Client: The target is an NAD(P)H-dependent oxidoreductase from Burkholderiales, possibly just one domain of it: MKKILFFPASLRRGSHQRRLVGHLCGLLGAGFEYDIVEAGEIDLPIYNQDLEGNASIVDALVPLGARFAAADGLVVCSPEYKAHVSPYLKNTVDWLSRIPRLAPSEPYPFSMKPLLLASASTGWTGGVLGLQDARKIFSYLGCLVHPGQICVSSADHWAQGDSYRFSEEFAAHVRNMMESFLSLVGVSHD

The starting minibinder is: MEEQIDAIVEVQQRSPEVGGVSPADARRIIRAKFEEFIERDGPEPDLDRVADAAKDALLEFRRRHQ

This is the structural model for those sequences.
Amino acid sequence: MKKILFFPASLRRGSHQRRLVGHLCGLLGAGFEYDIVEAGEIDLPIYNQDLEGNASIVDALVPLGARFAAADGLVVCSPEYKAHVSPYLKNTVDWLSRIPRLAPSEPYPFSMKPLLLASASTGWTGGVLGLQDARKIFSYLGCLVHPGQICVSSADHWAQGDSYRFSEEFAAHVRNMMESFLSLVGVSHD
Amino acid sequence: MEEQIDAIVEVQQRSPEVGGVSPADARRIIRAKFEEFIERDGPEPDLDRVADAAKDALLEFRRRHQ
């Protein structure tokens, strides 16, 4: 059984990133289970090297890192803030990247980790520019970043409840991208 | 810049709002707007404004060529 961790990288309640996670989770088939890092589960201060000595912060960081490390693949739904990643995403990965120093007995979450980038936006570019910077970040951290991505443009147009109802063509595109990613996850541990 | 343009065209091709323009025409139009803003504003233009201008140009092009 392979596990996919979904990370809606927005703190906003009812965000389109969370809606996209809901949609993509529904596309998982037999042989996959999931974990979702919900908004509010991560309570890490803005990264500051002076805070690395704070045991309560490290105690919160370790179980979060263990969830990322335990996943066989990551799906990061990253909102675009001024053509870049959100502060929430950046801060989370800044802390997680310190695990080898702060808790060296713990597994590093990103080494050769399959990762799919996605974004949903009410704008017509679908968050695509921010994903270019997210790709740089996760590639640097050691992830095996899938060369494709899922960008939902005009997200309010497609929204239906806690998910989306896309056109037939776009739904097929999203399914095909997800299947391609899950295939990558399936071979990375075999 | 070319990597950004390529990525935007892929999204544009599937957009309900600005689709219906060939990849070649969309690339040309989007590139022209990037170049226009870079010429006036420097190498790091406001991408929201570039995107807005590109949307208008794509919609105008589609209207004239339907």

Consultant: Every structure and outcome here comes from computed predictions of the interface, not from measurement.

Client: Predict the consequence of the binder substitution Q12F for target engagement.

Consultant: Probably much weaker engagement, so the starting design remains the running best. The binder's Q12, in helix 1, rests against the target's W124. With phenylalanine there, the candidate cannot be placed reliably on the target. An aromatic partner for tryptophan sounds attractive, but a rigid ring may not fit where flexible glutamine does.

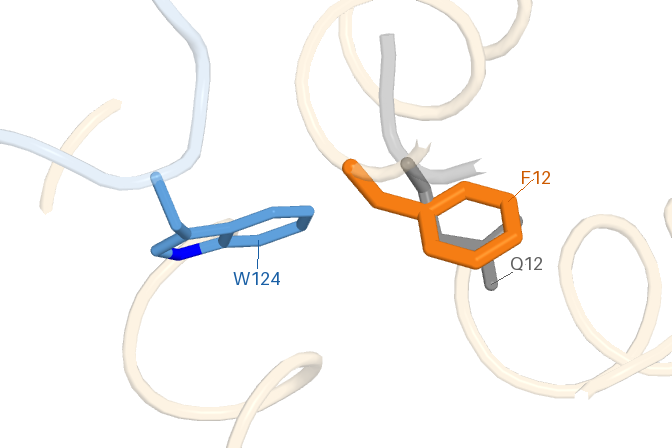
Q12F beside the target's W124, with the candidate laid onto the earlier design's pose, the old side chain gray, the new one orange and target residues blue. Here and below, any dashes link polar atoms that lie close in one sampled model; some don't hold up in repeat predictions, and the text doesn't count them.

Client: What does V18F+L47M+A54V do to recognition of the target?

Consultant: Recognition is predicted to suffer, and the set is dropped. The binder's V18, in a loop, and A54, in helix 3, both contact the target's W124, while its L47 meets the target's A83 and L129. The candidate's binding position is uncertain. Extra bulk around the tryptophan could be responsible, but no single substitution can be blamed.

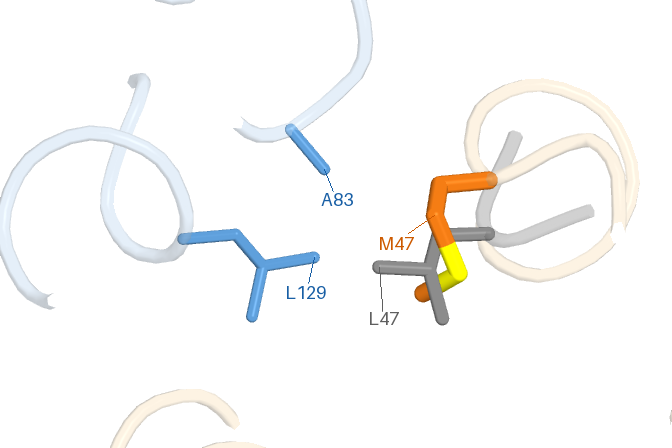
L47M with the target's A83 and L129.

Client: How does K55R compare with the running best in affinity?

Consultant: It is predicted to match closely, so lysine stays. Either side chain at this helix 3 position lies against the target's W124. Both offer a long stem and a positive tip, which plausibly makes them interchangeable beside an aromatic ring.

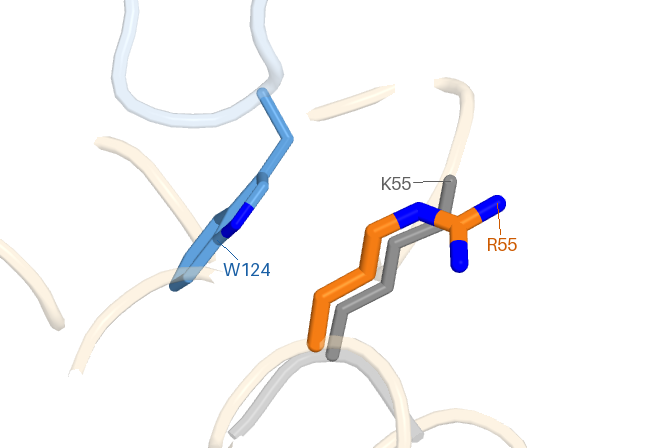
K55R next to the target's W124.

Client: Up, down or flat: how does R14N affect binding?

Consultant: Flat, by prediction, and it is not kept. The binder's R14, in helix 1, touches the target's F170 and H173. The shorter asparagine reaches only F170, and the binder's Q4 also loses the target's L129. This suggests that arginine's charge and reach contribute little here.

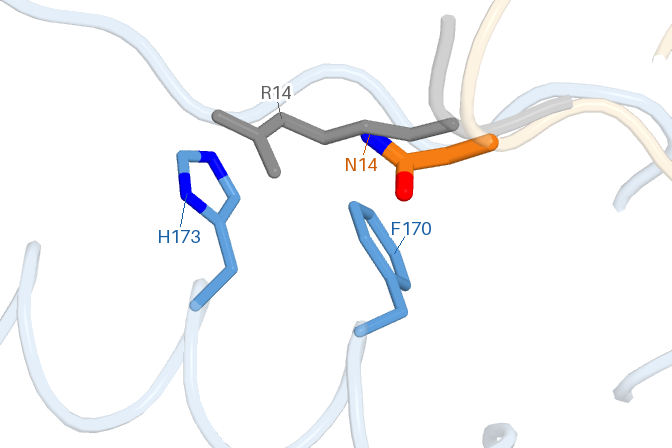
R14N with the target's F170 and H173.

Client: What should I expect from A7E for target engagement?

Consultant: Probably weaker engagement, so alanine stays. The binder's A7, in helix 1, only grazes the target's V128 and Q132, and the glutamate candidate has no dependable modelled placement. A charged group may be costly beside the nonpolar valine, where it could lose water without finding a partner.

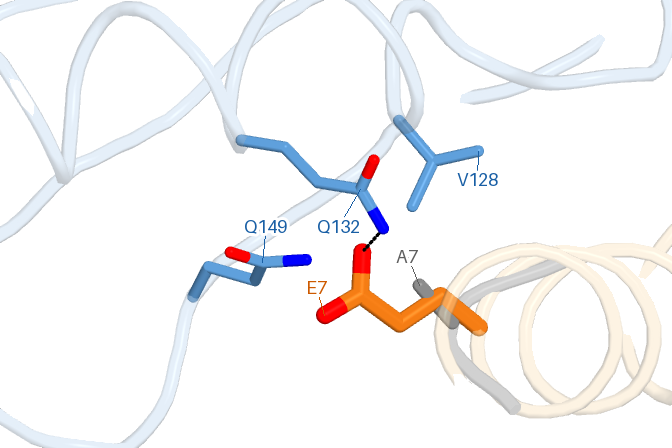
A7E with the target's V128, Q132 and Q149.

Client: Help me understand the effect of V11F on recognition.

Consultant: Predicted recognition suffers, and valine is retained. The binder's V11, in helix 1, nestles among the target's T125, V128 and C151. With phenylalanine, the prediction cannot settle on an arrangement for the complex. I infer that this spot suits a compact hydrophobic group and lacks room for a ring.

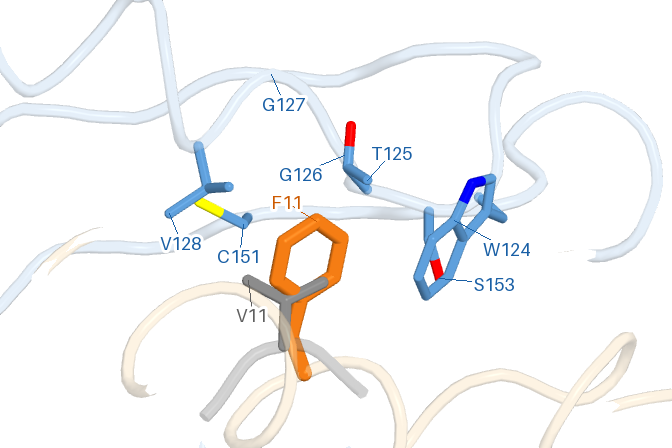
V11F amid the target's W124, T125, G126, G127, V128, C151 and S153.

Client: Where does E17Q+A51E+A54L stand in affinity against the running best?

Consultant: It is expected to fall short and is set aside. The binder's loop residue E17 hydrogen bonds to the target's S154. In helix 3, its A51 and A54 both touch the target's W124, with A51 also forming a backbone hydrogen bond to it. The candidate gives no trustworthy pose. Charge or crowding beside the tryptophan might explain that, though the substitutions cannot be separated.

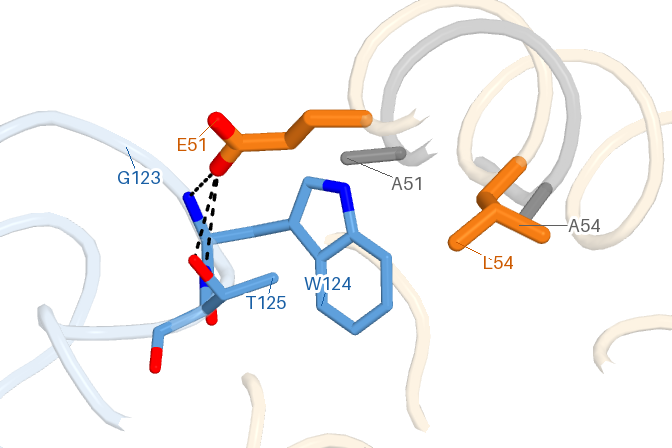
A51E and A54L near the target's G123, W124 and T125.

Client: Is binding up, down or flat with R14W?

Consultant: Up, in the prediction, and this candidate becomes the running best. The binder's W14 keeps arginine's contacts with the target's F170 and H173 and adds E169. A broad aromatic face probably covers this helical patch better than either arginine or asparagine, which perform alike.

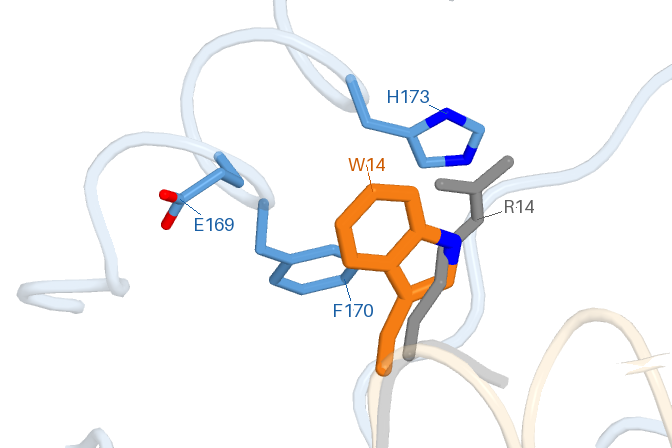
R14W with the target's E169, F170 and H173.

Client: Predict how E3D+V18L+A51L changes target engagement.

Consultant: Probably stronger engagement, and all three join W14 in the running best. In helix 1, the binder's E3 has no steady contact, whereas D3 makes a backbone hydrogen bond with the target's Q132. L18 keeps valine's contact with the target's W124. L51 gives up alanine's backbone hydrogen bond but touches both W124 and T125, and the binder's I8 now reaches T125 too.

The binder's D48 also no longer sits near the target's like-charged E80, although the binder's E17 loses its bond to S154 and its L47 leaves A83. Fuller nonpolar coverage and less repulsion may outweigh those losses, but the credit belongs to the set.

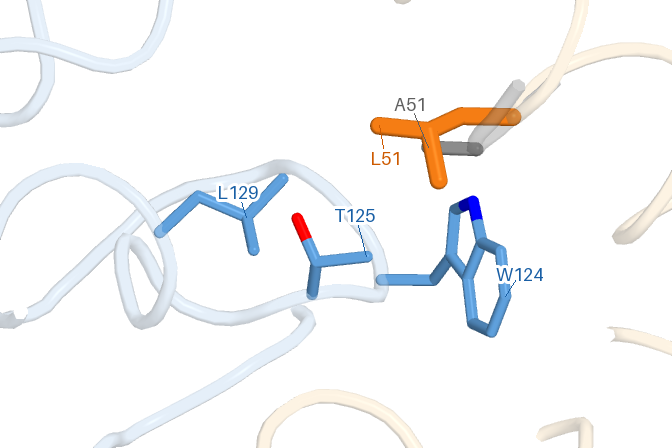
A51L with the target's W124, T125 and L129.

Client: How is recognition affected by E10Q+S15H+P16L?

Consultant: Predicted recognition looks essentially the same, so none is adopted. In helix 1, Q10 loses the hydrogen bond that the binder's E10 makes to the target's Q149. In the following loop, S15 only brushes the target's S153 and S154, whereas H15 contacts W124 and hydrogen bonds to S154. L16 keeps proline's contacts with the target's H157 and W158, but not S154. Gains and losses may cancel.

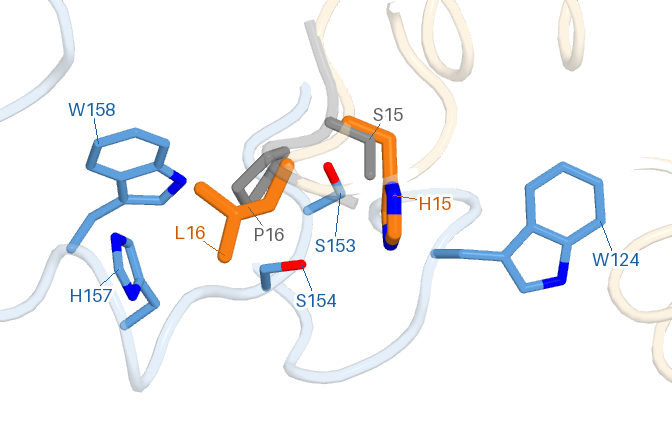
P16L and S15H with the target's W124, S153, S154, H157 and W158.

Client: How does the affinity of L18S compare with the running best?

Consultant: It is predicted to fall short, so leucine stays. The binder's L18 sits against the target's W124, which serine scarcely reaches. The bond between the binder's E10 and the target's Q149 also disappears. A small polar side chain probably leaves exposed some of the ring that valine or leucine covers.

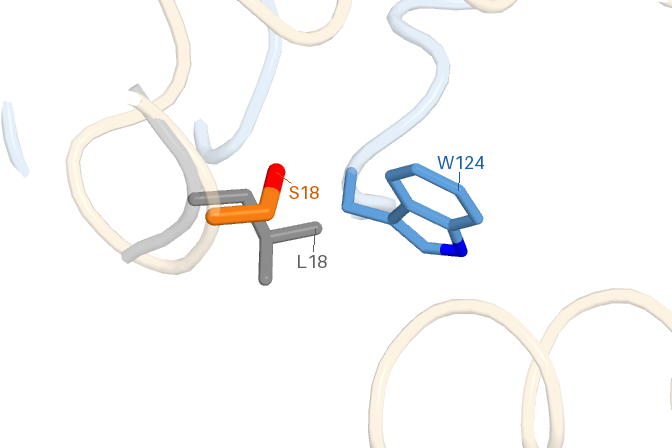
L18S beside the target's W124.

Client: Answer with up, down or flat: what does A7M do to binding?

Consultant: Flat, as modelled, and alanine is retained. The binder's A7 by now rests on the target's V128. Methionine adds Q132, and the binder's I30 gains contact with the target's W124, but the hydrogen bonds from the binder's D3 to Q132 and E10 to Q149 vanish. Although the background has changed, this suggests that glutamate's problem here is charge more than length.

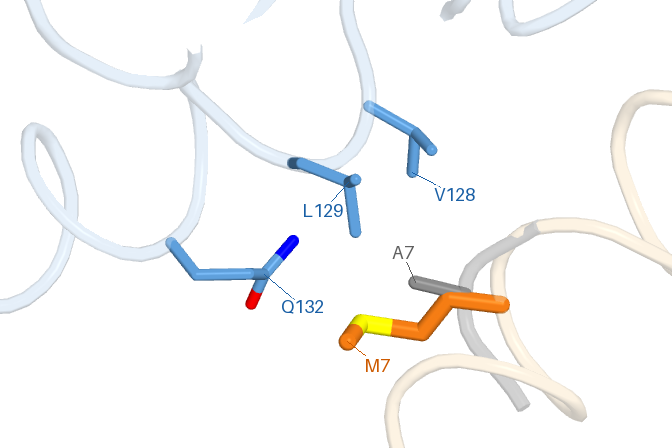
A7M with the target's V128, L129 and Q132.

Client: What is the likely consequence of S15T for engagement?

Consultant: Probably stronger engagement, making this the new running best. Serine at this loop position only skims the target's S153 and S154. The binder's T15 touches the target's W124 and S153, and hydrogen bonds to both S153 and the backbone of W124. The binder's E17 regains its bond to S154, while its L51 loses T125. Threonine's extra methyl group plausibly fills space and holds the hydroxyl in a useful orientation.

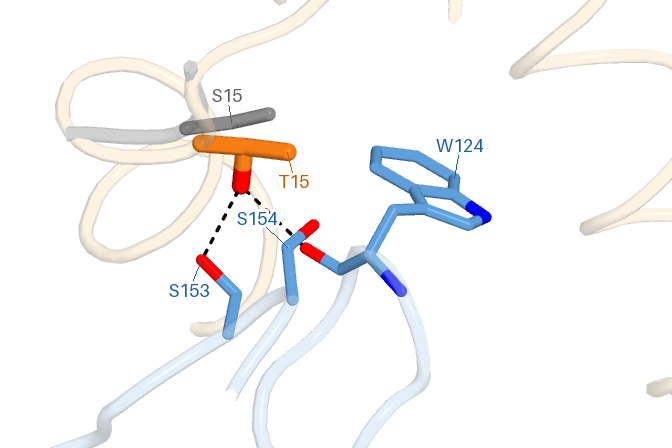
S15T with the target's W124, S153 and S154.

Client: What happens to recognition with W14R+T15S+E17M?

Consultant: Recognition is predicted to suffer greatly, and the running best stands. The binder's R14 contacts the target's F170 and H173, even hydrogen bonding to the latter, but loses E169. S15 forfeits threonine's hydrogen bonds and its contact with the target's W124. M17 trades the bond to the target's S154 for contact with H157, and the binder's L51 regains T125. Undoing two individually favorable substitutions likely explains much of the drop, leaving methionine's own effect unknown.

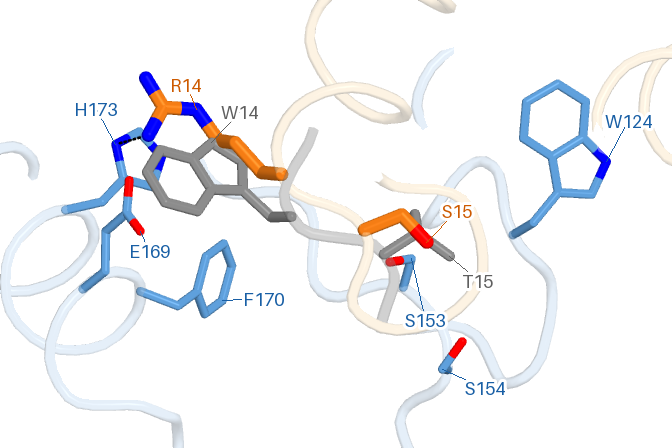
W14R and T15S with the target's W124, S153, S154, E169, F170 and H173.

Client: How does P16G fare in affinity against the running best?

Consultant: It is predicted to fall far short, so proline stays. The binder's P16 lies against the target's S154, H157 and W158, while glycine offers only a backbone hydrogen bond to S153. The binder's T15 loses its bond to the W124 backbone, its V11 loses T125, and its D3 loses Q132. New contacts, from the binder's Q12 to the W124 backbone, T15 to F170 and L51 to L129, do not compensate. Since leucine is tolerated here within a set, the missing side chain may matter most, perhaps along with a looser loop.

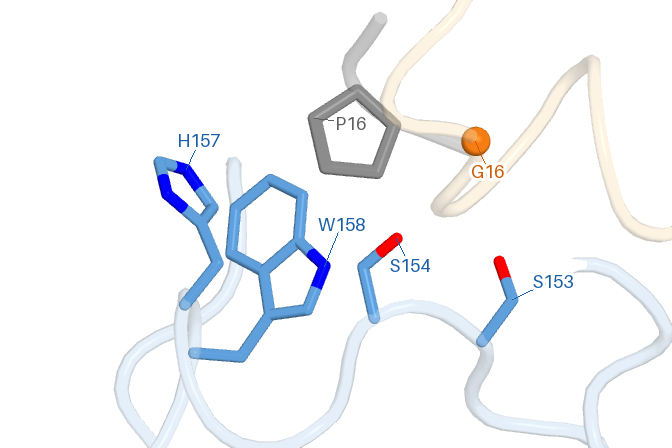
P16G with the target's S153, S154, H157 and W158.

Client: Which design is best overall?

Consultant: The one carrying E3D+R14W+S15T+V18L+A51L, which has a confidently modelled interface and is predicted to bind far better than the start: MEDQIDAIVEVQQWTPELGGVSPADARRIIRAKFEEFIERDGPEPDLDRVLDAAKDALLEFRRRHQ

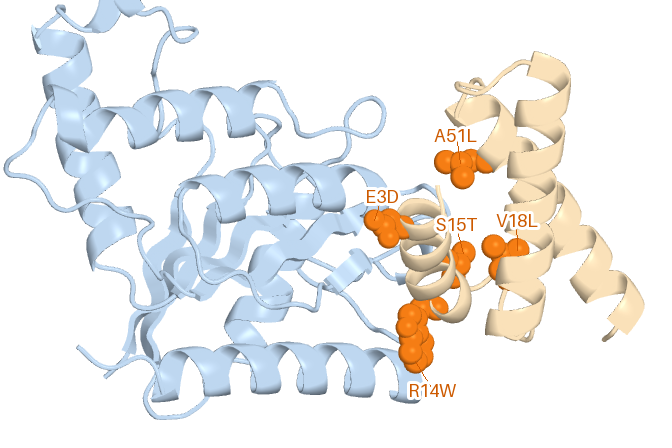
The whole final complex, with the target pale blue, the binder pale orange and side chains that differ from the start as orange spheres.

Client: What does this target want from a binder?

Consultant: The predictions favor surrounding the target's W124, here with the binder's I8, Q12, T15, L18, L51, A54, K55 and L58. Position 18 favors an aliphatic side chain, 55 accepts lysine or arginine, and leucine at 51 is supported only as part of a set. The binder's compact V11 suits the target's T125, V128 and C151, while its Q4, I8 and L47 cover L129.

Along the binder's helix 1 and loop, the predictions favor tryptophan at 14 against the target's E169, F170 and H173, threonine at 15 bridging W124 and S153, and a nonpolar residue such as proline at 16 against H157 and W158. The binder's D3, E10 and E17 add hydrogen bonds whose individual worth is untested.

They disfavor phenylalanine at binder positions 11 and 12, glutamate at 7, serine at 18 and glycine at 16. Both sets that enlarge A54 also fare worse, without proving it the cause. Added bulk appears useful only where the target has room for it.